# Side-chain replacements in a minibinder

The target is a bacterial restriction endonuclease type II-like domain-containing protein.

Target sequence: MEHLSSFARYVERLGIYAADAPTHEDYGPQYPPVANPEQVSHWEHALYQALYARGLKPRVQHPVEQYTLDFGLFDGNRKLNIEVDGERYHREWDGELARRDVIRNQRLIELGWDVMRFWVYQVRDELDQCLDRIQTWAESSHG

Starting binder sequence: MISPEDEEALEIARMAVETNRLILARTGLPFSLEGDPDDPELRYDYEMNKPFREELSRPGLAERFRERLQ

Backbone model:
């Protein structure tokens, strides 16, 4: 019977984590303070403010295992990773970078995340279109 | 004969295509391995997938890649 107690604690941790994470964070309309502010681009600030103005209150620099998500948006039991990708990180083929990127996205999918990625130029030049896609995701949660 | 490097590239490409299909299906957006540089909805796919399309266009790999996607 030694393993039943350990399993019960594991199940409790899953329940507590799932129940508490998605719904209570409102950092206000300005991008909140973070541990490494120099690693956050102007475009992440702009996207955060625009999302907040639409009532979509994302978490910023959200940790998931070894990964740090640019944004995490929670809607009931659903969760969306939003990334703003710099063009210089993907300007030519790099097999090791491609593998890391695939493994990250597959792991997030395994953990129940939806994933949406935008280039910096889309956020800079096509912000309303980015917001519309994110809002469509949020509104489809009623299915 | 496919080198170990080519086998790895094929598997990375297969994993990337399947992962993108799942991601895009959940957002309601169309999936396109080819993409379209002139369509704002497909430009991301075009740029992200361009290196895979070029790598997989080498003789012998294109056929094996199509087989892996089945």
């Amino acid at each position: 019977m030694e393993h039943l107690s350990s399993f019960a604690r594991y199940v409790e941790r899953l329940g507590i984590y799932a129940a508490d994470a998605p719904t209570h964070e409102d950092y206000g309309p300005q991008y909140p303070p973070v541990a490494n502010p120099e690693q956050v681009s102007h475009w992440e600030h702009a996207l955060y403010q625009a999302l907040y103005a639409r009532g979509l209150k994302p978490r910023v620099q959200h940790p998931v295992e070894q990964y740090t998500l640019d944004f995490g948006l929670f809607d009931g039991n659903r969760k969306l990773n939003i990334e703003v990708d710099g063009e210089r990180y993907h300007r030519e083929w790099d097999g090791e970078l491609a593998r890391r990127d695939v493994i990250r996205n597959q792991r997030l999918i395994e953990l129940g995340w939806d994933v949406m990625r935008f280039w910096v130029y889309q956020v800079r030049d096509e912000l309303d279109q980015c917001l519309d896609r994110i809002q469509t995701w949020a509104e489809s949660s009623h299915g | 004969m496919i080198s170990p490097e080519d086998e790895e590239a094929l598997e990375i490409a297969r994993m990337a295509v399947e992962t993108n299909r799942l991601i895009l299906a959940r957002t309601g957006l169309p999936f396109s391995l080819e993409g379209d540089p002139d369509d704002p909805e497909l430009r991301y796919d075009y740029e992200m997938n361009k290196p895979f399309r070029e790598e997989l266009s080498r003789p012998g790999l294109a056929e094996r890649f199509r087989e892996r996607l089945q």

All structures and binding effects here are computed, not measured.

## Variant 1

Which binds more tightly: the starting binder, our first baseline, or a variant with isoleucine in place of Tyr44?

Prediction: The baseline does. Position 44 lies in the binder's second helix, but neither design can be placed reliably on the target, so contacts cannot explain the difference.

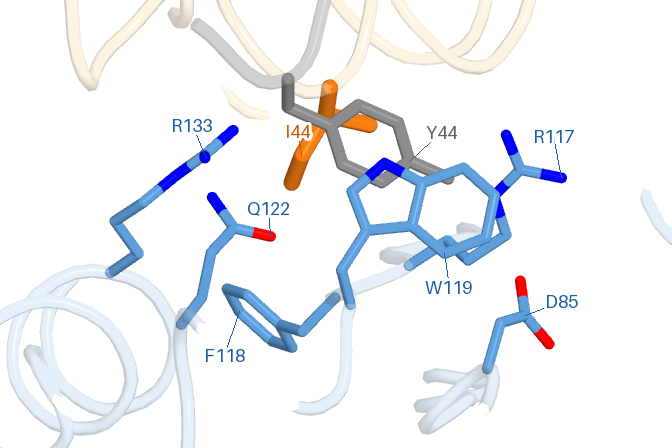
Isoleucine (orange) in place of binder Tyr44 (gray), with target residues including Asp85, Arg117, Phe118 and Trp119 (blue). The close-ups each come from a single predicted structure, whose polar contacts are dashed; the text counts only contacts that most of the models share.

## Variant 2

What happens to binding with asparagine in place of the binder's Ala9?

Prediction: It likely goes up. The binder now has a credible pose, with Asn9 in its first helix grazing target Trp93 and Gly95, though such light contact hardly explains the gain. This variant becomes the baseline.

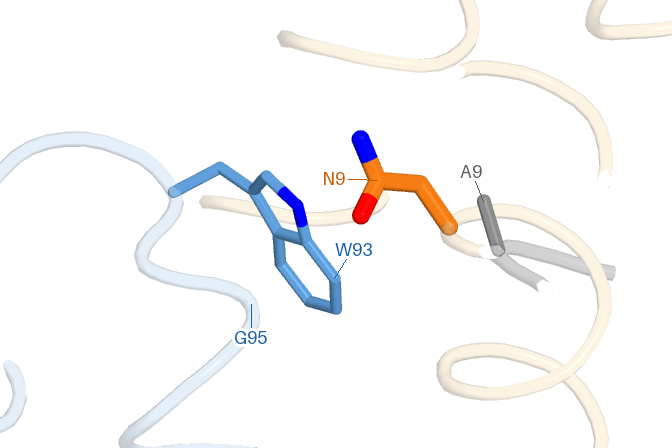
Asparagine in place of Ala9, with target Trp93 and Gly95.

## Variant 3

Does aspartate in place of Glu47 make the binder less effective?

Prediction: Yes, far less effective. In the second helix, Glu47 rests against target Trp119 and Tyr121; with aspartate, the pose becomes uncertain. Aspartate keeps the charge but is one carbon shorter, suggesting that reach matters.

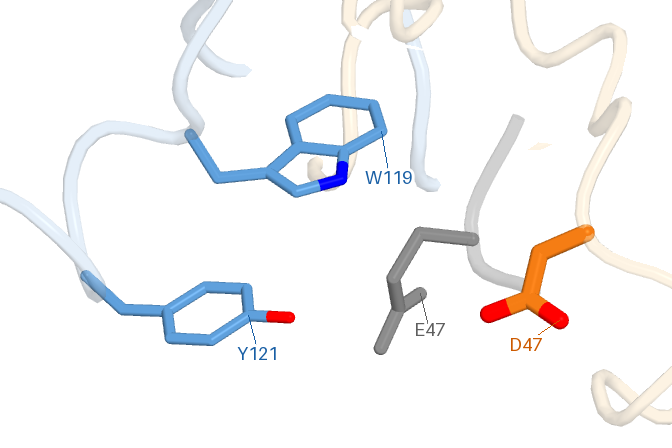
Aspartate in place of Glu47, overlaid on the earlier pose, with target Trp119 and Tyr121.

## Variant 4

Compare the baseline with a variant carrying glutamine in place of Thr27: which binds more tightly?

Prediction: The variant, by a wide margin. Thr27, in the first helix, lies against target Asp114 and Met116. Glutamine instead hydrogen-bonds to the target's Val115 backbone and Arg133, probably because its longer side chain carries an amide within reach. Binder Pro51 also gains contact with target Glu92. This is the new baseline.

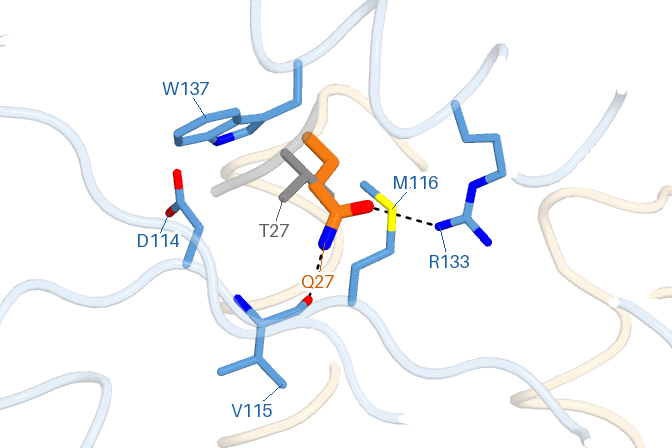
Glutamine in place of Thr27, with target Asp114, Val115, Met116 and Arg133.

## Variant 5

How does binding respond to glutamate in place of the binder's Ile12?

Prediction: It likely drops sharply. Ile12, in the first helix, nestles against target Gly95, Ala98 and Arg99, whereas glutamate leaves no dependable pose. Despite the arginine's positive charge, this patch seems to prefer a nonpolar partner.

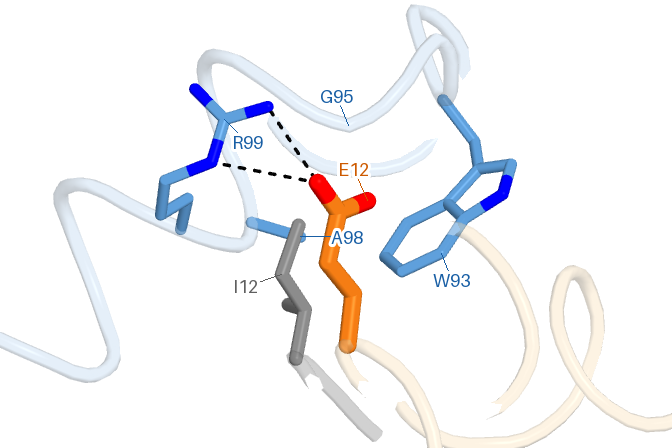
Glutamate in place of Ile12, with target Gly95, Ala98 and Arg99.

## Variant 6

Does tryptophan in place of Ile12 weaken the binder's hold?

Prediction: Yes, it does. Tryptophan keeps contact with target Arg99 but trades Gly95 and Ala98 for Val102 and Ile103, while binder Pro51 loses target Glu92. The ring may be too bulky for the spot isoleucine fills.

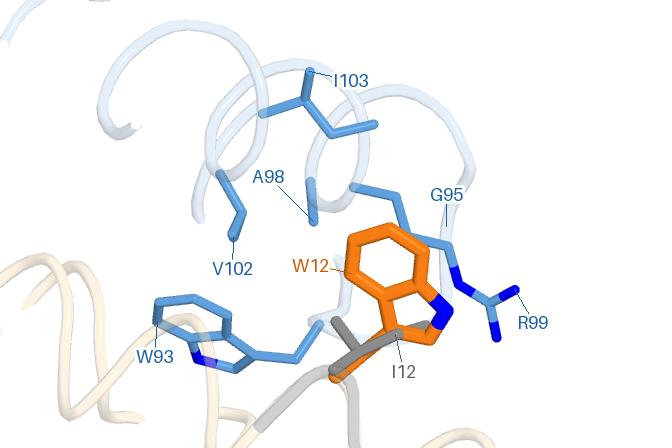
Tryptophan in place of Ile12, with target Gly95, Ala98, Arg99, Val102 and Ile103.

## Variant 7

Which binds more tightly: the baseline, or a variant with tyrosine in place of Thr19 and asparagine in place of Pro40?

Prediction: The baseline, by far. Its first-helix Thr19 sits against target Asn105 and Gln106, hydrogen-bonding to the latter, and its loop residue Pro40 touches target Gln129. The variant has no clear placement. Tyrosine may crowd the interface, or losing proline may loosen the loop; the effects cannot be separated.

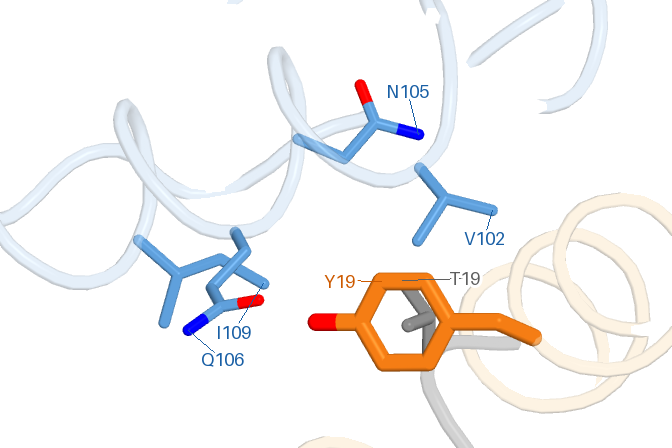
Tyrosine in place of Thr19, with target Val102, Asn105, Gln106 and Ile109.

## Variant 8

What happens to binding when the binder has valine in place of Glu8 and glutamate in place of Ile23?

Prediction: It likely falls steeply. In the baseline's first helix, Glu8 forms a salt bridge with target Arg99, and Ile23 fits against target Asn105, Ile109 and Val115. No reliable pose survives the replacements. Removing the charge pair, burying a carboxylate in a largely nonpolar patch, or both could be responsible.

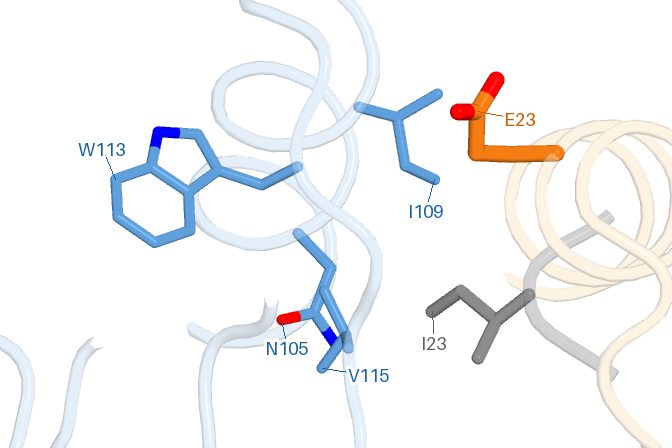
Glutamate in place of Ile23, overlaid on the earlier pose, with target Asn105, Ile109 and Val115.

## Variant 9

Is the binder less effective with leucine in place of Ile12 and alanine in place of Gln27?

Prediction: Yes, much less, and its pose is uncertain. Alanine cannot make glutamine's hydrogen bonds to target Val115 and Arg133, a plausible cause. Leucine may also fit target Gly95, Ala98 and Arg99 less well, so neither replacement takes sole blame.

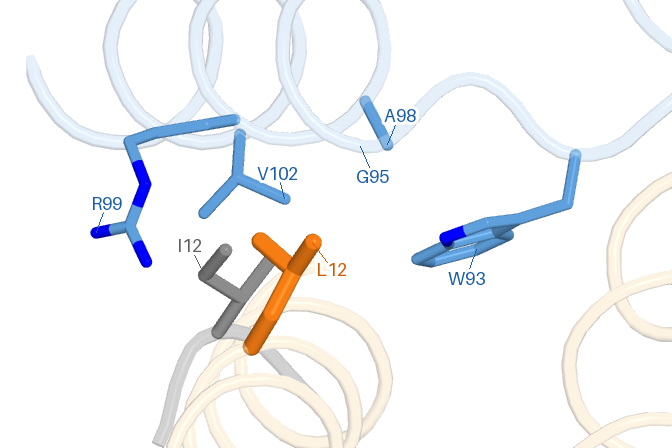
Leucine in place of Ile12, with target Gly95, Ala98 and Arg99.

## Variant 10

Set a variant with glutamate in place of Tyr44 beside the baseline: which binds more tightly?

Prediction: The baseline, by a large margin. Its Tyr44 hydrogen-bonds to target Asp85 and also lies against Arg117, Phe118 and Trp119. Glutamate yields no convincing pose, perhaps because it lacks the broad ring and repels that aspartate.

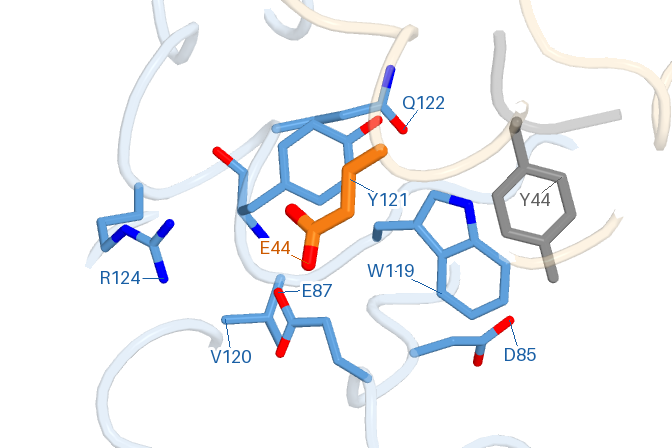
Glutamate in place of Tyr44, overlaid on the earlier pose, with target Asp85, Glu87 and Trp119.

## Variant 11

How does binding change when the binder has proline in place of Glu47 and lysine in place of Arg58?

Prediction: It likely drops greatly, leaving the pose unresolved. In this baseline, Glu47 touches and hydrogen-bonds to target Trp119 and Tyr121, while the binder's loop residue Arg58 has no lasting target contact. Proline, which lacks a polar side chain and disrupts helices, is the likelier cause, though it is not tested alone.

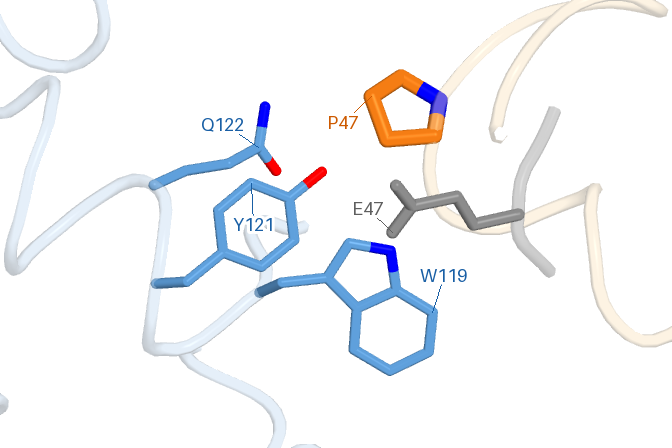
Proline in place of Glu47, overlaid on the earlier pose, with target Trp119, Tyr121 and Gln122.

## Variant 12

Does leucine in place of Ile23 render the binder less effective?

Prediction: Yes, less effective. Both side chains meet target Asn105, Ile109 and Val115, so the contacts do not explain the loss. Isoleucine's branching may simply fit better.

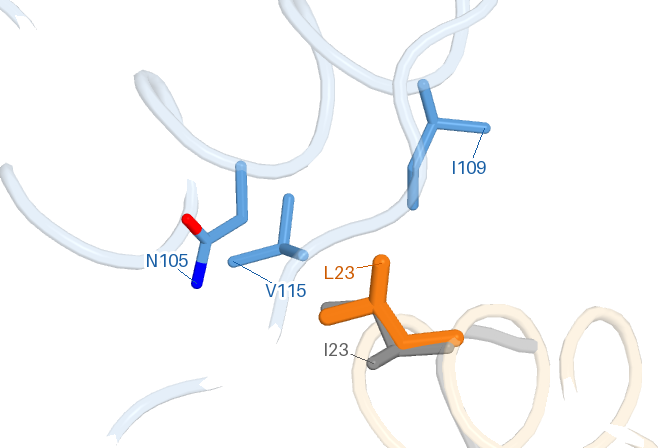
Leucine in place of Ile23, with target Asn105, Ile109 and Val115.

## Variant 13

Which holds the target more tightly: the baseline, or a variant with phenylalanine in place of Glu47?

Prediction: The baseline, by far. A ring might seem suited to target Trp119 and Tyr121, yet the variant cannot be placed with confidence. Phenylalanine's bulk and its inability to replace glutamate's side-chain hydrogen bonding may both contribute.

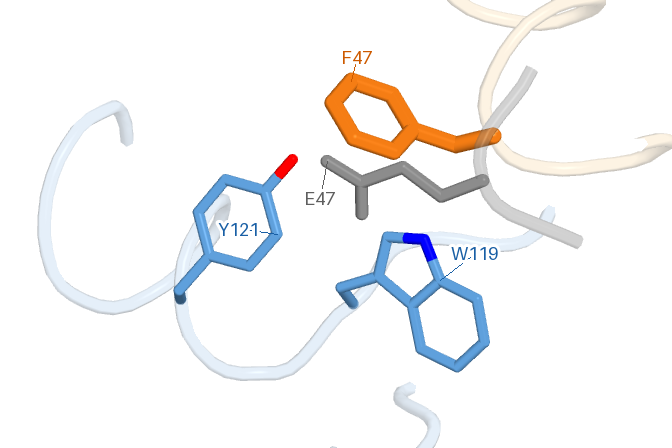
Phenylalanine in place of Glu47, overlaid on the earlier pose, with target Trp119 and Tyr121.

## Variant 14

What happens to binding with methionine in place of Arg43 and isoleucine in place of Glu55, both in the binder's second helix?

Prediction: It likely goes up. Arg43 touches target Tyr121 and forms a salt bridge with target Glu126; methionine meets target Gln129 instead. Glu55 has no stable partner on the target, whereas isoleucine leans on its Trp93. Covering that ring may help, but neither replacement is isolated.

Elsewhere, binder Ala13 gains contact with target Trp93, and binder Gln27 with target Asp114. Binder Tyr44 shifts its hydrogen bond from target Asp85 to the Arg117 backbone, while binder Pro40 and Glu41 lose target Gln129 and Arg133, respectively. Both replacements join the baseline.

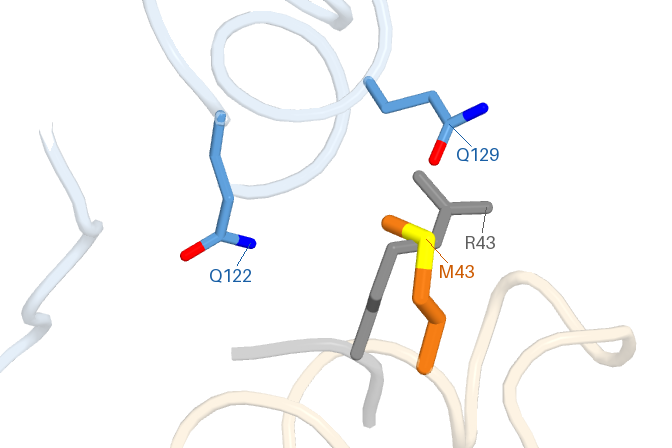
Methionine in place of Arg43, with the old binder overlaid on the new pose, and target Gln122 and Gln129.

## Variant 15

Is the binder less effective with valine in place of Phe52 and phenylalanine in place of Ile55?

Prediction: No, more effective. Both second-helix positions touch target Trp93 before and after, so moving the aromatic ring along the helix may improve their joint fit. Binder Met15 also gains packing against target Val102, and binder Glu47 against target Trp119. The pair is carried forward.

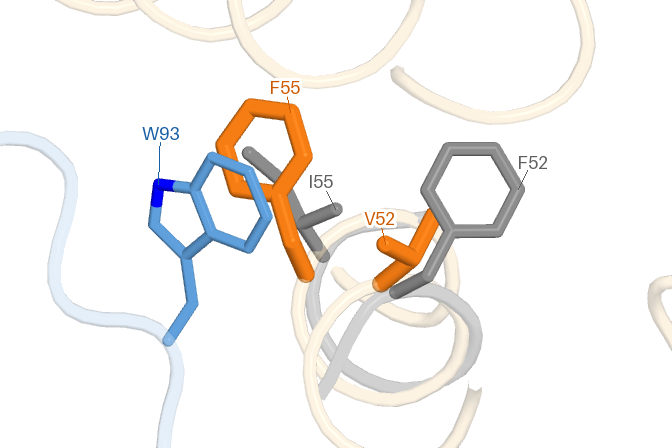
Valine in place of Phe52 and phenylalanine in place of Ile55, with target Trp93.

## Variant 16

Which binds more tightly: the baseline, or a variant with methionine in place of Glu47 and glutamine in place of Glu54?

Prediction: The baseline does. Methionine still touches target Trp119 and Tyr121, keeps the backbone hydrogen bond to Trp119, and removes a like charge near target Glu126. However, contact with target Gln122 disappears, as do the hydrogen bonds from binder positions 47 and 50 to Tyr121.

Along the same helix, Glu54 rests on target Glu92 and hydrogen-bonds to the Trp93 backbone, whereas glutamine only skims target His90 through Trp93. Lost hydrogen bonds at either site could explain the decline.

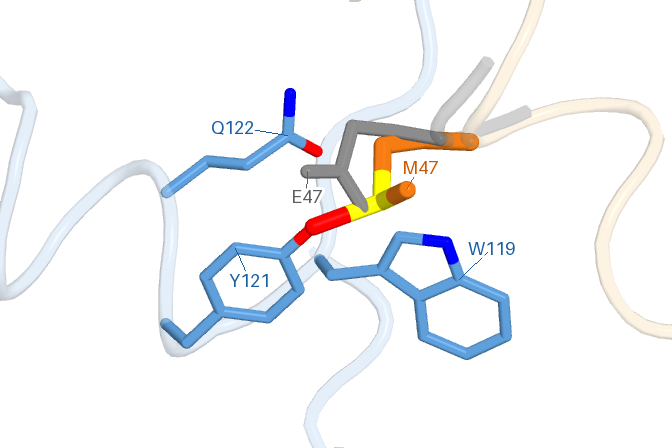
Methionine in place of Glu47, with target Trp119, Tyr121 and Gln122.

## What this target wants from a binder

Variant 15 is best overall and is predicted to bind far better than the start. It carries Asn9, Gln27, Met43, Val52 and Phe55.

Final sequence: MISPEDEENLEIARMAVETNRLILARQGLPFSLEGDPDDPELMYDYEMNKPVREFLSRPGLAERFRERLQ

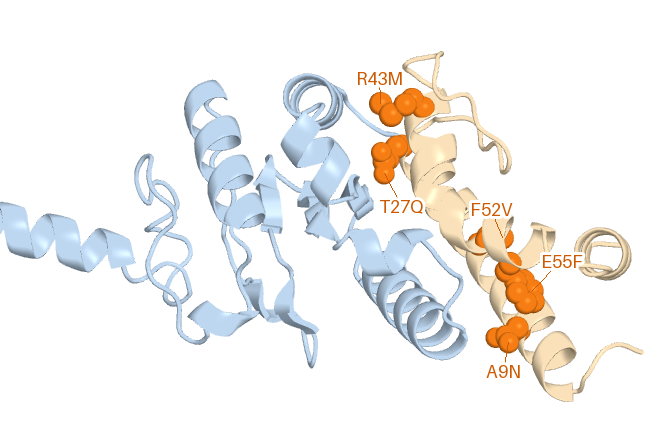
The final complex, with the target pale blue, the binder pale orange and side chains that differ from the start as orange spheres.

On the binder's first helix, the predictions favor isoleucine at 12, against target Gly95, Ala98 and Arg99, and at 23, against target Ile109 and Val115. They also favor hydrogen-bonding amides: Asn9 for target Trp93, and especially Gln27 for the target's Val115 backbone. In the final model, binder Thr19 hydrogen-bonds to target Gln106, and binder Arg26 pairs with target Asp114.

On the second helix, they favor Tyr44 against target Arg117 and Phe118, and glutamate's length and polarity at 47, beside target Trp119 and Tyr121. Nonpolar Val52 and Phe55, supported only as a pair, lie against target Trp93, while binder Glu54 hydrogen-bonds to its backbone.

The predictions argue against glutamate or tryptophan at 12, isoleucine or glutamate at 44, and an aromatic ring at 47. Even conservative replacements, such as leucine at 23 or aspartate at 47, are expected to cost affinity.